Changing a minibinder against a streptococcal SnoaL-like protein

The target was a SnoaL-like domain-containing protein from Streptococcus, and the sequence used may represent a single domain of it. The binding site lay mainly on its strands, where the nonpolar Leu, Val and Ala and an aromatic Tyr sat beside charged side chains.

Target sequence: MTILEHYFYLSDLAVTDKRSLQKLCCLFKDDAIIEANDGHRYSGRREIDSFFTEFFSRNAETRHLYDIRELSDTVQQANWGVVCRRKNGAYIALTGTDIAEVEDGKISHLTITSNN

The starting minibinder, 83 residues long, had this sequence: MKEEKKEKKGIKFKKVFKSAKEKGDWSIAFELVKDIAEIAKKGGDSEKDQEKILRRVVLFWAIPSGNLSEEEIKELYKKLKKE

The two are predicted to dock like this:
């Protein structure tokens, strides 16, 4: 299982399971960087943990699809799609691309691009 | 990272998506994501639009279960496209 496969697997579990949310956050290095589609950059353990906690708090249920390519020993790319049921009952769906840099078995840098 | 116990549910989920990718079921699942996004983007407020979204969500959730054959998934998707 590649690290991005693990990331997407844990992402769907993290919506309802705090242990899976903790495991997802632990996939990242303490000094990792997330460049989100909104143009914001989240740097370091505290901001990364907050990013995922806030993101998953809005959803009642999610399901990701992903097609992962290893571009090199240290870089992985995922083309993904997700259907989310928000807590307010609304359904949304998105597609996008993630590029992850990996160091010492953890994500050091994640770039998230959503298709609008 | 600790690999003490892998969850059996995760193994089942991966099996279904691997099979779907190889047989094209993943392609239909991905098209469902796009279809849902488009209906929701166009407003999606009418009862008919909400029903269209829900029917697509139900099929989307059913695909990774492994309970539907590739042919059954294609037939169900064809019916959705005729709406």
């Amino acid at each position: 299982m590649t690290i991005l496969e693990h990331y997407f697997y844990l992402s769907d579990l993290a919506v309802t399971d705090k242990r899976s949310l903790q495991k997802l956050c632990c996939l990242f290095k303490d000094d990792a960087i997330i460049e989100a589609n909104d143009g914001h950059r989240y740097s370091g353990r505290r901001e990364i943990d907050s990013f995922f906690t806030e993101f998953f708090s809005r959803n009642a249920e999610t399901r990701h699809l992903y097609d992962i390519r290893e571009l090199s020993d240290t870089v992985q790319q995922a083309n993904w799609g997700v259907v989310c049921r928000r807590k307010n009952g609304a359904y949304i769906a998105l597609t996008g691309t993630d590029i992850a840099e990996v160091e010492d078995g953890k994500i050091s840098h994640l770039t998230i691009t959503s298709n609008n | 990272m600790k690999e003490e116990k892998k969850e059996k549910k995760g193994i089942k989920f991966k099996k279904v998506f691997k099979s779907a990718k190889e047989k094209g079921d993943w392609s239909i699942a991905f098209e469902l994501v796009k279809d849902i996004a488009e209906i929701a983007k166009k407003g999606g407020d009418s009862e008919k639009d909400q029903e269209k979204i829900l029917r697509r969500v139900v099929l989307f959730w059913a695909i990774p279960s492994g309970n539907l054959s590739e042919e059954e998934i294609k037939e169900l998707y064809k019916k959705l496209k005729k709406e």

All structures and effects described here were computed by prediction, and none was measured.

At the start, the binder's first helix placed Trp26, Ala29 and Phe30 against target Leu65, Val33 against target Gly81, and Ile36 and Ala37 against target Ala93. Its second helix set Ile53, Leu54 and Val57 around target Tyr91, while Phe60 and Trp61 lay on target Arg63 and Val83. Each candidate was made from the current lead, initially this design, and compared with it. All changes were in the binder.

The first candidate, F30V/V57I, came out far behind in the prediction. In the first helix, Phe30 had covered target Leu65 and Thr95, whereas the small valine only grazed Thr95. In the second, Ile57 kept target Tyr91 and added Val83. The binder shifted, and its Trp61 lost both a hydrogen bond to target Glu61 and contact with Val83. An added contact at one position thus came with losses at others.

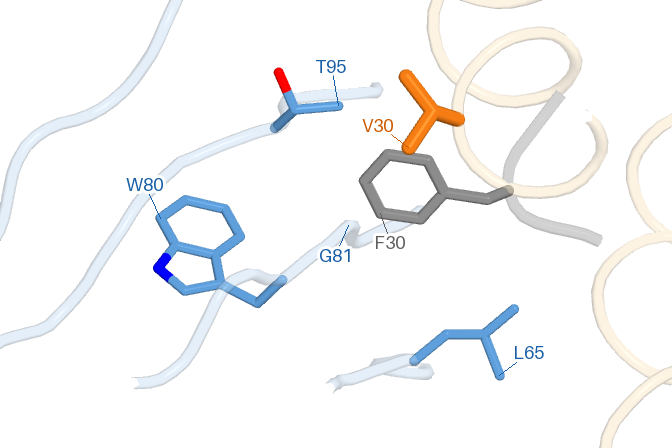
F30V is shown near target Leu65, Trp80, Gly81 and Thr95, with the old side chain gray, the new one orange and target residues blue, as in every close-up. Only one of the repeated predictions is pictured each time, with dashes for its possible hydrogen bonds; a bond that most other predictions lack is treated as absent in the text.

V33F/K41Q, both in the first helix, was predicted to be harmful. Val33 had rested on target Gly81, while the phenylalanine spread over Leu65, Gly81, Val82, Val83, Ala93 and Thr95 in a different binding pose. Gln41 lost the lysine's faint contact with target Asn116. Glycine leaves only a shallow hollow, so the ring may have forced the helix to resettle.

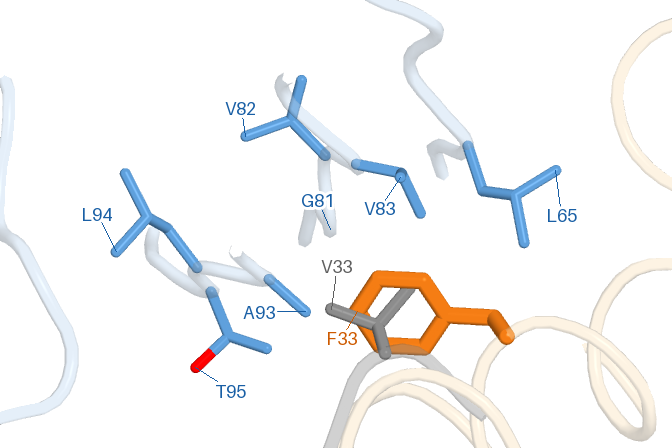
V33F is shown with target Leu65, Gly81, Val83, Ala93 and their neighbors.

F30H/V57A/F60L was a much poorer predicted binder, and no reliable complex emerged. The changes made the side chain over target Leu65 and Thr95 more polar, shortened one beside Tyr91, and removed the ring that had spanned Arg63, Leu65 and Val83. Together they probably took away too much nonpolar packing.

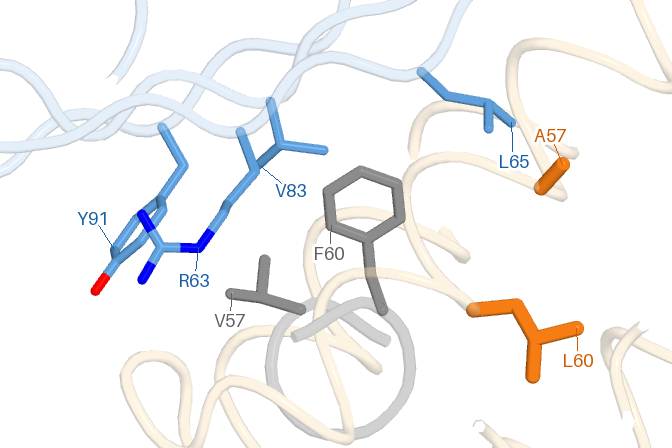
F60L and V57A are shown with target Arg63, Leu65, Val83 and Tyr91.

M1T/G10I/V33H also fell far behind in the prediction, which could not place the binder with confidence. In the binder's loops, Met1 had made no lasting contact and Gly10 had only brushed target Tyr9. The likelier cause was His33, a larger, polar ring in the spot where valine had fitted against target Gly81.

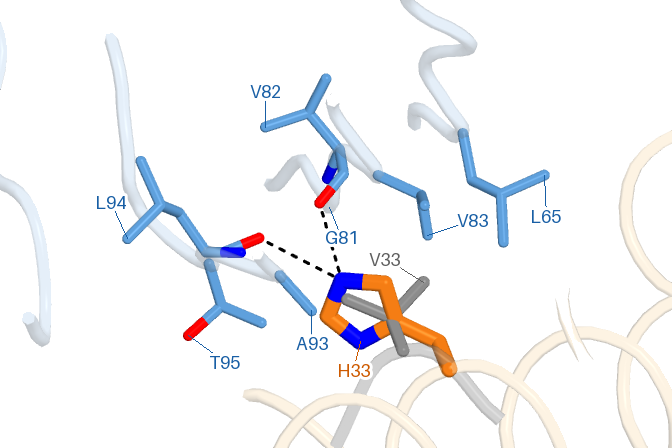
V33H is shown with target Leu65, Gly81, Val83, Ala93 and nearby residues.

F17H/A29L/F30L was predicted to be harmless but brought no gain, so the starting design remained the current lead. On the binder's strand, His17 kept the phenylalanine's contact with target Leu65 and added Tyr66. The leucines at 29 and 30 met Leu65 only lightly, and position 30 lost Thr95. A ring at 30 was evidently dispensable in this combination.

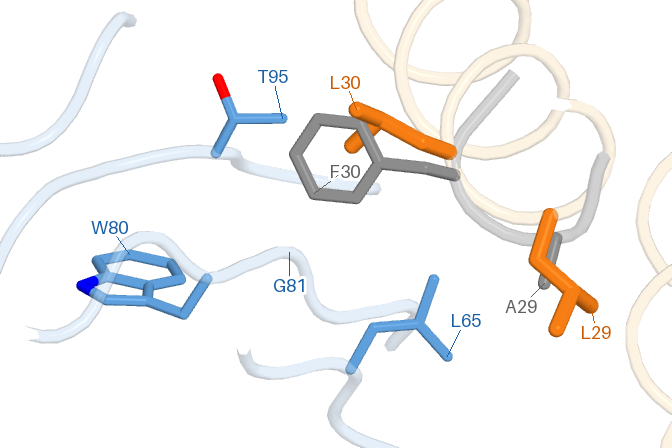
F30L and A29L are shown beside target Leu65, Trp80, Gly81 and Thr95.

K34H/I36V/F60D was predicted to be very harmful and gave no dependable pose. Lys34 had scarcely reached target Thr95, and Ile36 had lain on Ala93. Phe60 had covered target Leu65 and Val83 as well as Arg63. Aspartate might pair with an arginine, but burying its charge against the nonpolar residues would be costly, making F60D the main suspect.

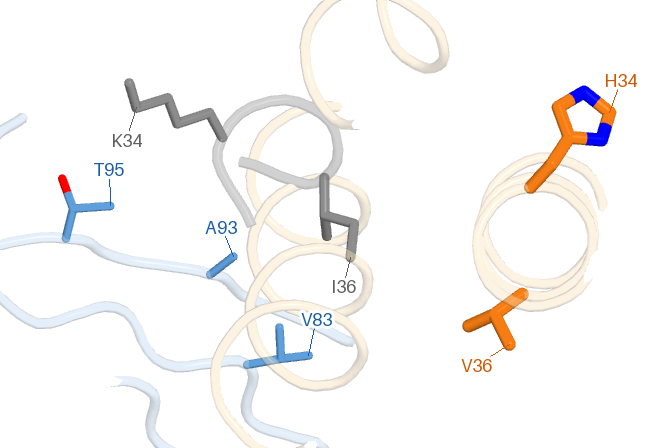
I36V and K34H are shown with target Val83, Ala93 and Thr95, with the candidate laid onto the earlier pose.

With K9I/I53M/L54V, the prediction was far poorer and the binder's position uncertain. Lys9, in a loop, had no stable contact, but Ile53 and Leu54 had both lain against target Tyr91. Although their replacements were still nonpolar, the altered shapes may have disturbed the fit around that ring or within the binder itself.

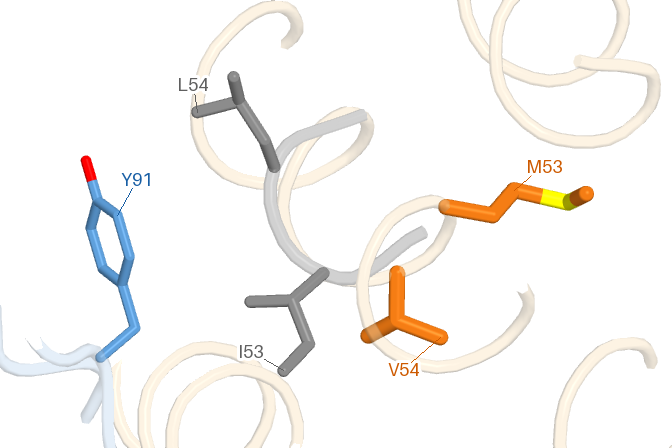
L54V and I53M are shown beside target Tyr91, with the candidate superimposed on the earlier pose.

F30I/P64V came out ahead in the prediction and became the current lead. Ile30 kept target Leu65 but let go of Thr95. In the second helix, Pro64 had hardly reached target Arg63, whereas valine packed against both Arg63 and Leu65. Valine also restored a backbone NH, which may have steadied the helix. The binder shifted so that its Val33 traded target Gly81 for Ala93 and Leu94, and its Ile36 gained Val83. The two changes were not tested separately.

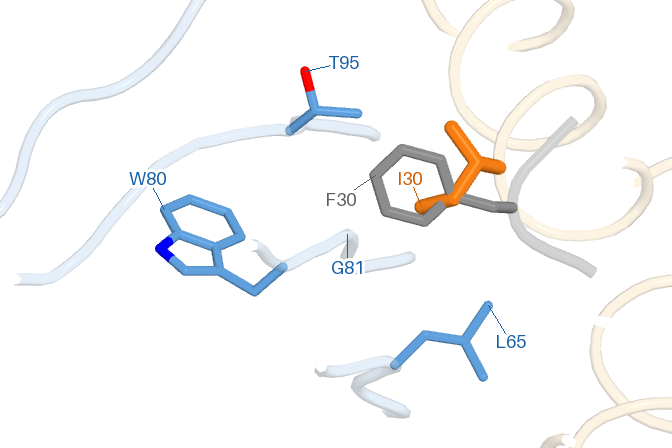
F30I is shown with target Leu65, Trp80, Gly81 and Thr95.

G10A/I30V was a poorer predicted binder than this new lead. Loop position 10 stayed clear of the target with either residue. Valine, one carbon shorter than isoleucine, kept only a glancing contact with target Leu65, and as the pose moved, binder Trp26 lost target Tyr66. Both candidates with Val30 had now fallen behind, suggesting that it was too short.

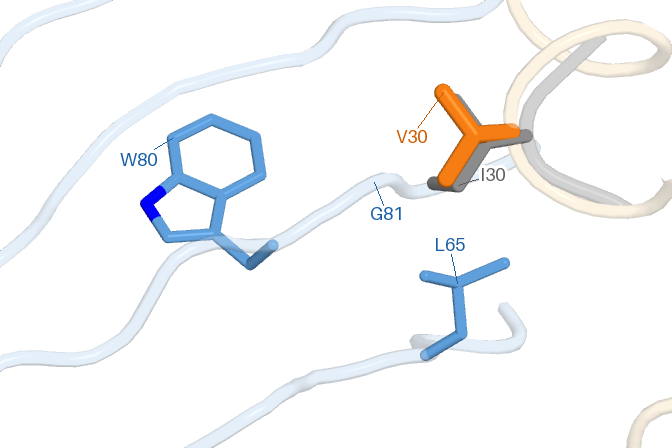
I30V is shown near target Leu65, Trp80 and Gly81.

A20V/I36F was predicted to be strongly harmful, leaving no credible docked arrangement. Ala20 was a loop residue without a regular target partner, while Ile36 had fitted against target Val83 and Ala93. A rigid aromatic ring may have been too bulky for that space.

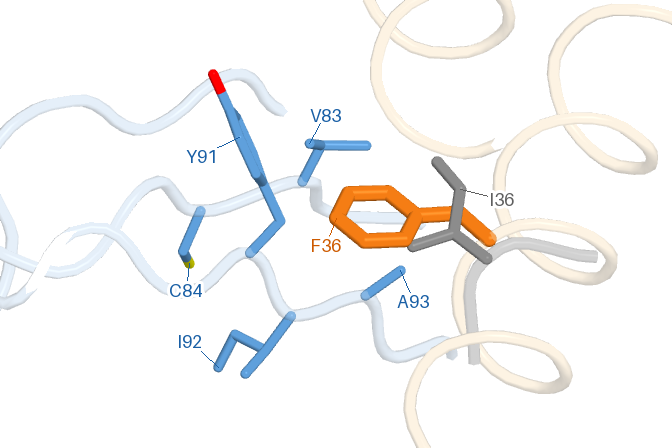
I36F is shown among target Val83, Cys84, Tyr91, Ile92 and Ala93.

K14L/S19E/W61F came out behind in the prediction. Loop residue 14 exchanged light contacts with target Arg69 and Glu70 for packing on Met1 and Tyr9, and Glu19 lost the serine's contact with target Leu65. Phe61 still met target Glu61, Arg63 and Val83 but could not make the tryptophan's hydrogen bond to Glu61. In the shifted pose, binder Lys21 gained a salt bridge to target Asp67, while binder Trp26, Val33 and Ile36 all lost some packing. No single change could be blamed.

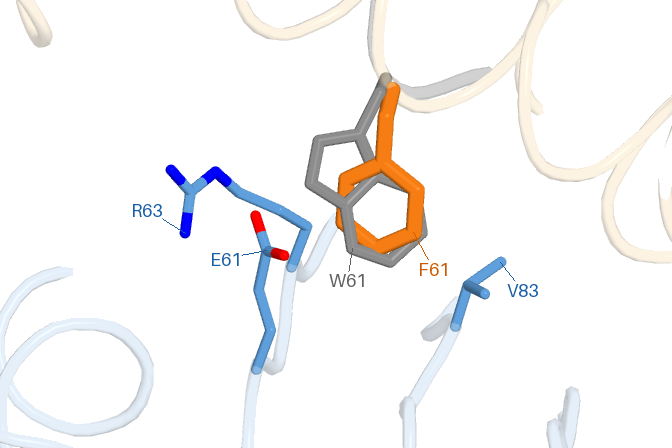
W61F is shown with target Glu61, Arg63 and Val83.

F13E/A40I/L54R was predicted to be helpful and took over as the current lead. Ala40, in the first helix, had made no steady contact, but the longer isoleucine reached target Tyr91 and Ile92, a plausible source of the gain. Arg54 still lay on Tyr91, as an arginine can against an aromatic ring. Loop residue 13 remained marginal, skimming target Arg69 and Leu71 as well as Glu70. Binder Ile30 and Val33 regained target Thr95 and Gly81, respectively, while binder Trp26 lost Tyr66 and Ile36 lost Val83.

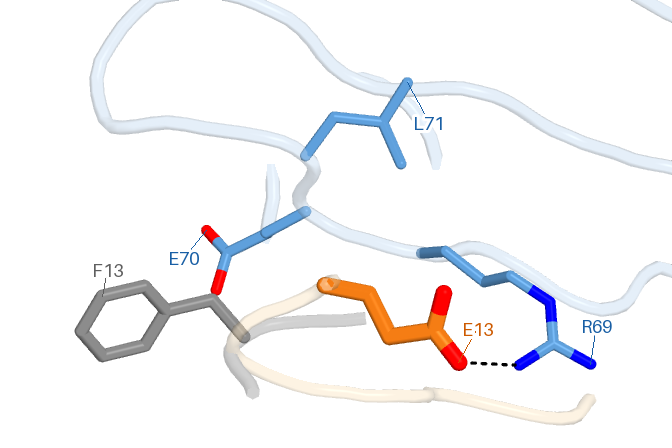
F13E is shown near target Arg69, Glu70 and Leu71, with the old binder laid onto the new pose.

V16I/I30M made little difference to the prediction and was not kept. On the strand, Ile16 rested on target Arg69 just as valine had. Met30 added target Trp80 and Gly81 to the isoleucine's Leu65 and Thr95, and binder Trp26 recovered target Tyr66. The wider contact brought no predicted benefit.

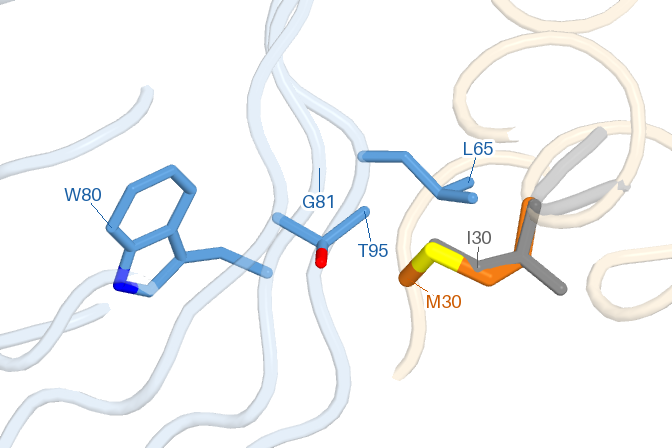
I30M is shown with target Leu65, Trp80, Gly81 and Thr95.

V33L/I53F came out far behind, with no convincing predicted complex. Val33 had by now nestled among target Gly81, Ala93, Leu94 and Thr95, and Ile53 lay on target Tyr91. Both replacements were larger and may have caused crowding. Every enlargement at 33 had fared badly, though always alongside other changes.

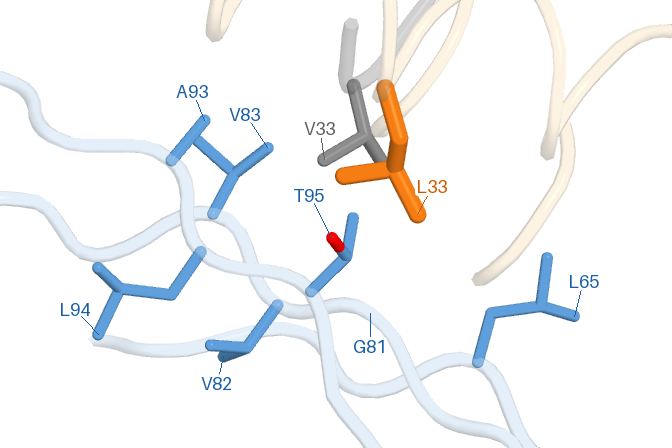
V33L is shown with target Gly81, Ala93, Leu94, Thr95 and surrounding residues.

K5I/E13I/F60D was a far poorer predicted binder and could not be placed reliably. Of the loop residues, Lys5 had no stable partner and Glu13 only skimmed the target. Phe60, however, had still bridged target Arg63, Leu65 and Val83. This repeated result with F60D, in different company, strengthened the inference that a charge could not replace that ring.

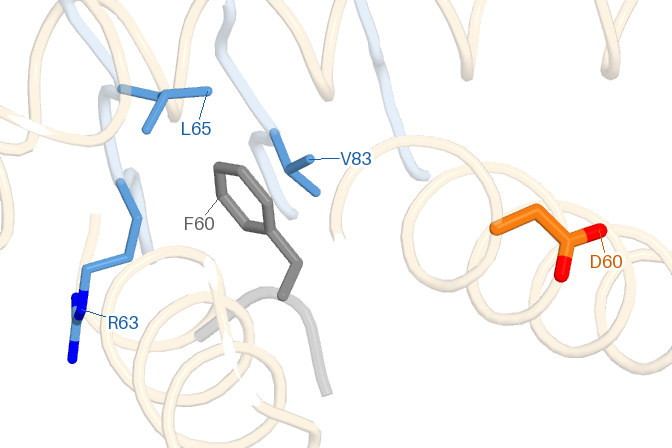
F60D is shown with target Arg63, Leu65 and Val83, with the candidate laid onto the earlier pose.

K8N/K18E/I36V was predicted to be harmful. Loop position 8 remained out of contact, and Val36 still met target Ala93. On the strand, Lys18 had lain against target Asp67, but glutamate lost that contact, as expected of like charges. Backbone hydrogen bonds from binder Lys15 to target Glu70 and from binder Phe17 to target Ile68 also disappeared, as did Phe17's packing on target Thr2. The charge reversal may have loosened the pairing of binder and target strands.

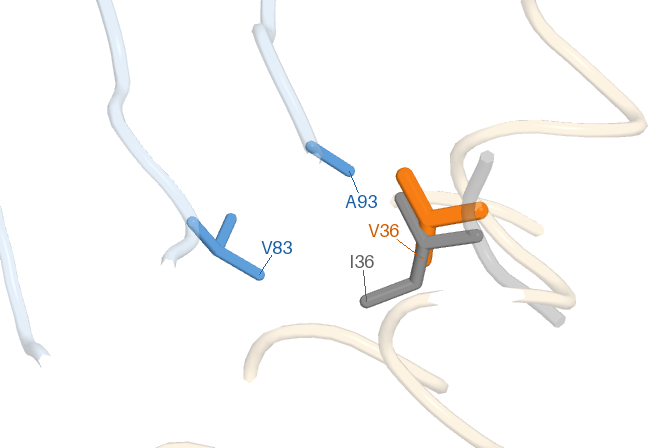
I36V is shown beside target Val83 and Ala93.

F17Y/W61F/S65D was a better predicted binder and became the current lead. Tyr17 kept the phenylalanine's packing on target Thr2, Glu5 and Glu70 and its backbone hydrogen bond to Ile68, and now packed on Ile68 too. In the second helix, Phe61 added target Val83 to Glu61 and Arg63, replacing a tryptophan that no longer held its hydrogen bond. Binder Ser65 had lacked a partner, whereas aspartate formed a salt bridge with target Arg63. Binder Trp26 also regained target Tyr66. The new charge pair was a plausible contributor, while W61F, present in both a poorer and a better candidate, had no clear effect of its own.

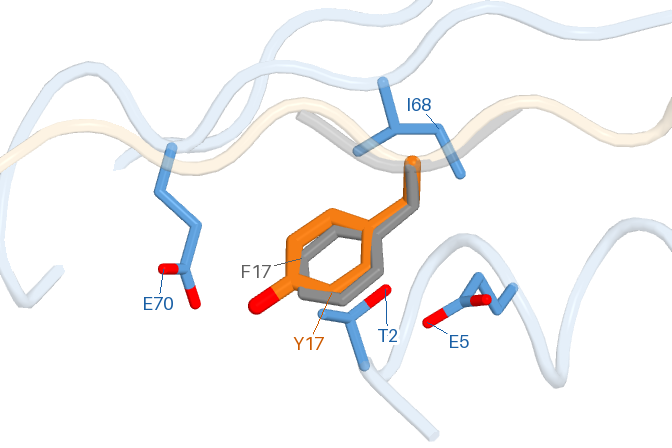
F17Y is shown with target Thr2, Glu5, Ile68 and Glu70.

K6I/G10L left the prediction about level and was set aside. Neither loop position held a contact before or after, so the new nonpolar side chains had nothing on the target to cover. The backbone hydrogen bond between binder Lys15 and target Glu70 was lost without an evident penalty.

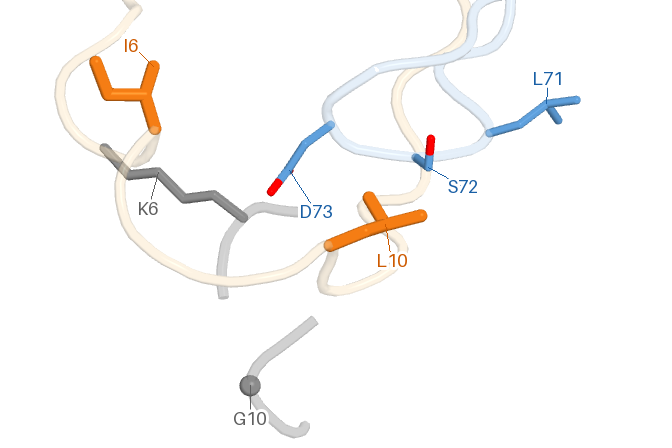
G10L and K6I are shown with target Leu71, Ser72 and Asp73, with the old binder placed on the new pose.

K9Q/I11E/I30Q was predicted to be harmless, and the current lead stood. Loop positions 9 and 11 stayed away from the target. Gln30 only brushed target Leu65, where isoleucine had packed, while binder Trp26 lost target Tyr66 and binder Val33 lost Leu94 and Thr95. The contacts did not explain why these losses cost so little.

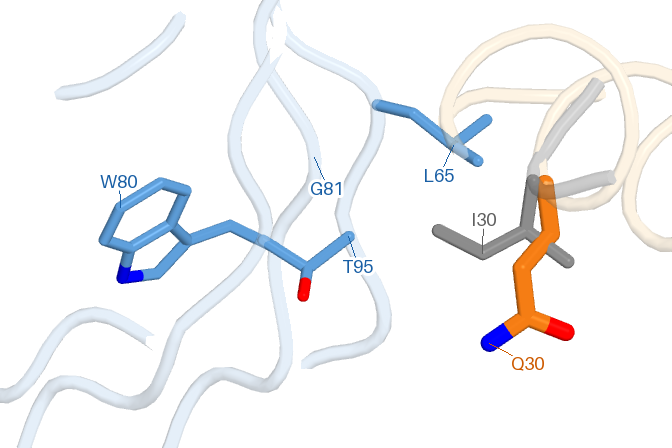
I30Q is shown near target Leu65, Trp80, Gly81 and Thr95.

The best design overall therefore carried F30I/P64V, F13E/A40I/L54R and F17Y/W61F/S65D. It came out far ahead of the start in the prediction, and its interface was modelled with confidence.

Final sequence: MKEEKKEKKGIKEKKVYKSAKEKGDWSIAIELVKDIAEIIKKGGDSEKDQEKIRRRVVLFFAIVDGNLSEEEIKELYKKLKKE

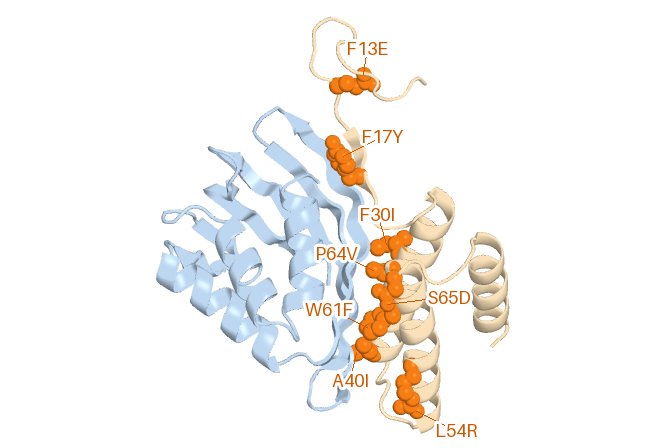
The whole final complex is shown with the target pale blue, the binder pale orange and the side chains that differ from the start as orange spheres.

Because changes came in groups, the preferences at single positions remained inferences. The predictions favored close nonpolar packing across the target's strands. Binder position 33 was best served by a compact valine against target Gly81, Ala93, Leu94 and Thr95, and position 36 by isoleucine on Ala93. Binder Ile40, Ile53 and Val57 surrounded target Tyr91, with room for arginine at 54. Binder Phe60 covered target Arg63, Leu65 and Val83, supported by an aromatic ring at 61 and valine at 64. Binder Trp26, Ala29 and Ile30 lay on target Leu65, although position 30 also tolerated leucine, methionine and glutamine.

At the margins, the predictions favored matched charges and strand pairing. Binder Asp65 paired with target Arg63, Lys18 with target Asp67, and Lys12 with target Asp73. The backbones of binder Lys15, Tyr17 and Ser19 hydrogen-bonded to target Glu70, Ile68 and Tyr66, respectively, with the ring at 17 resting on target Thr2 and Glu5. The predictions argued against larger side chains at 33 and 36, valine at 30 or 36, substitutions at 53 and 57, an acid at 18, and above all the loss of the ring at 60.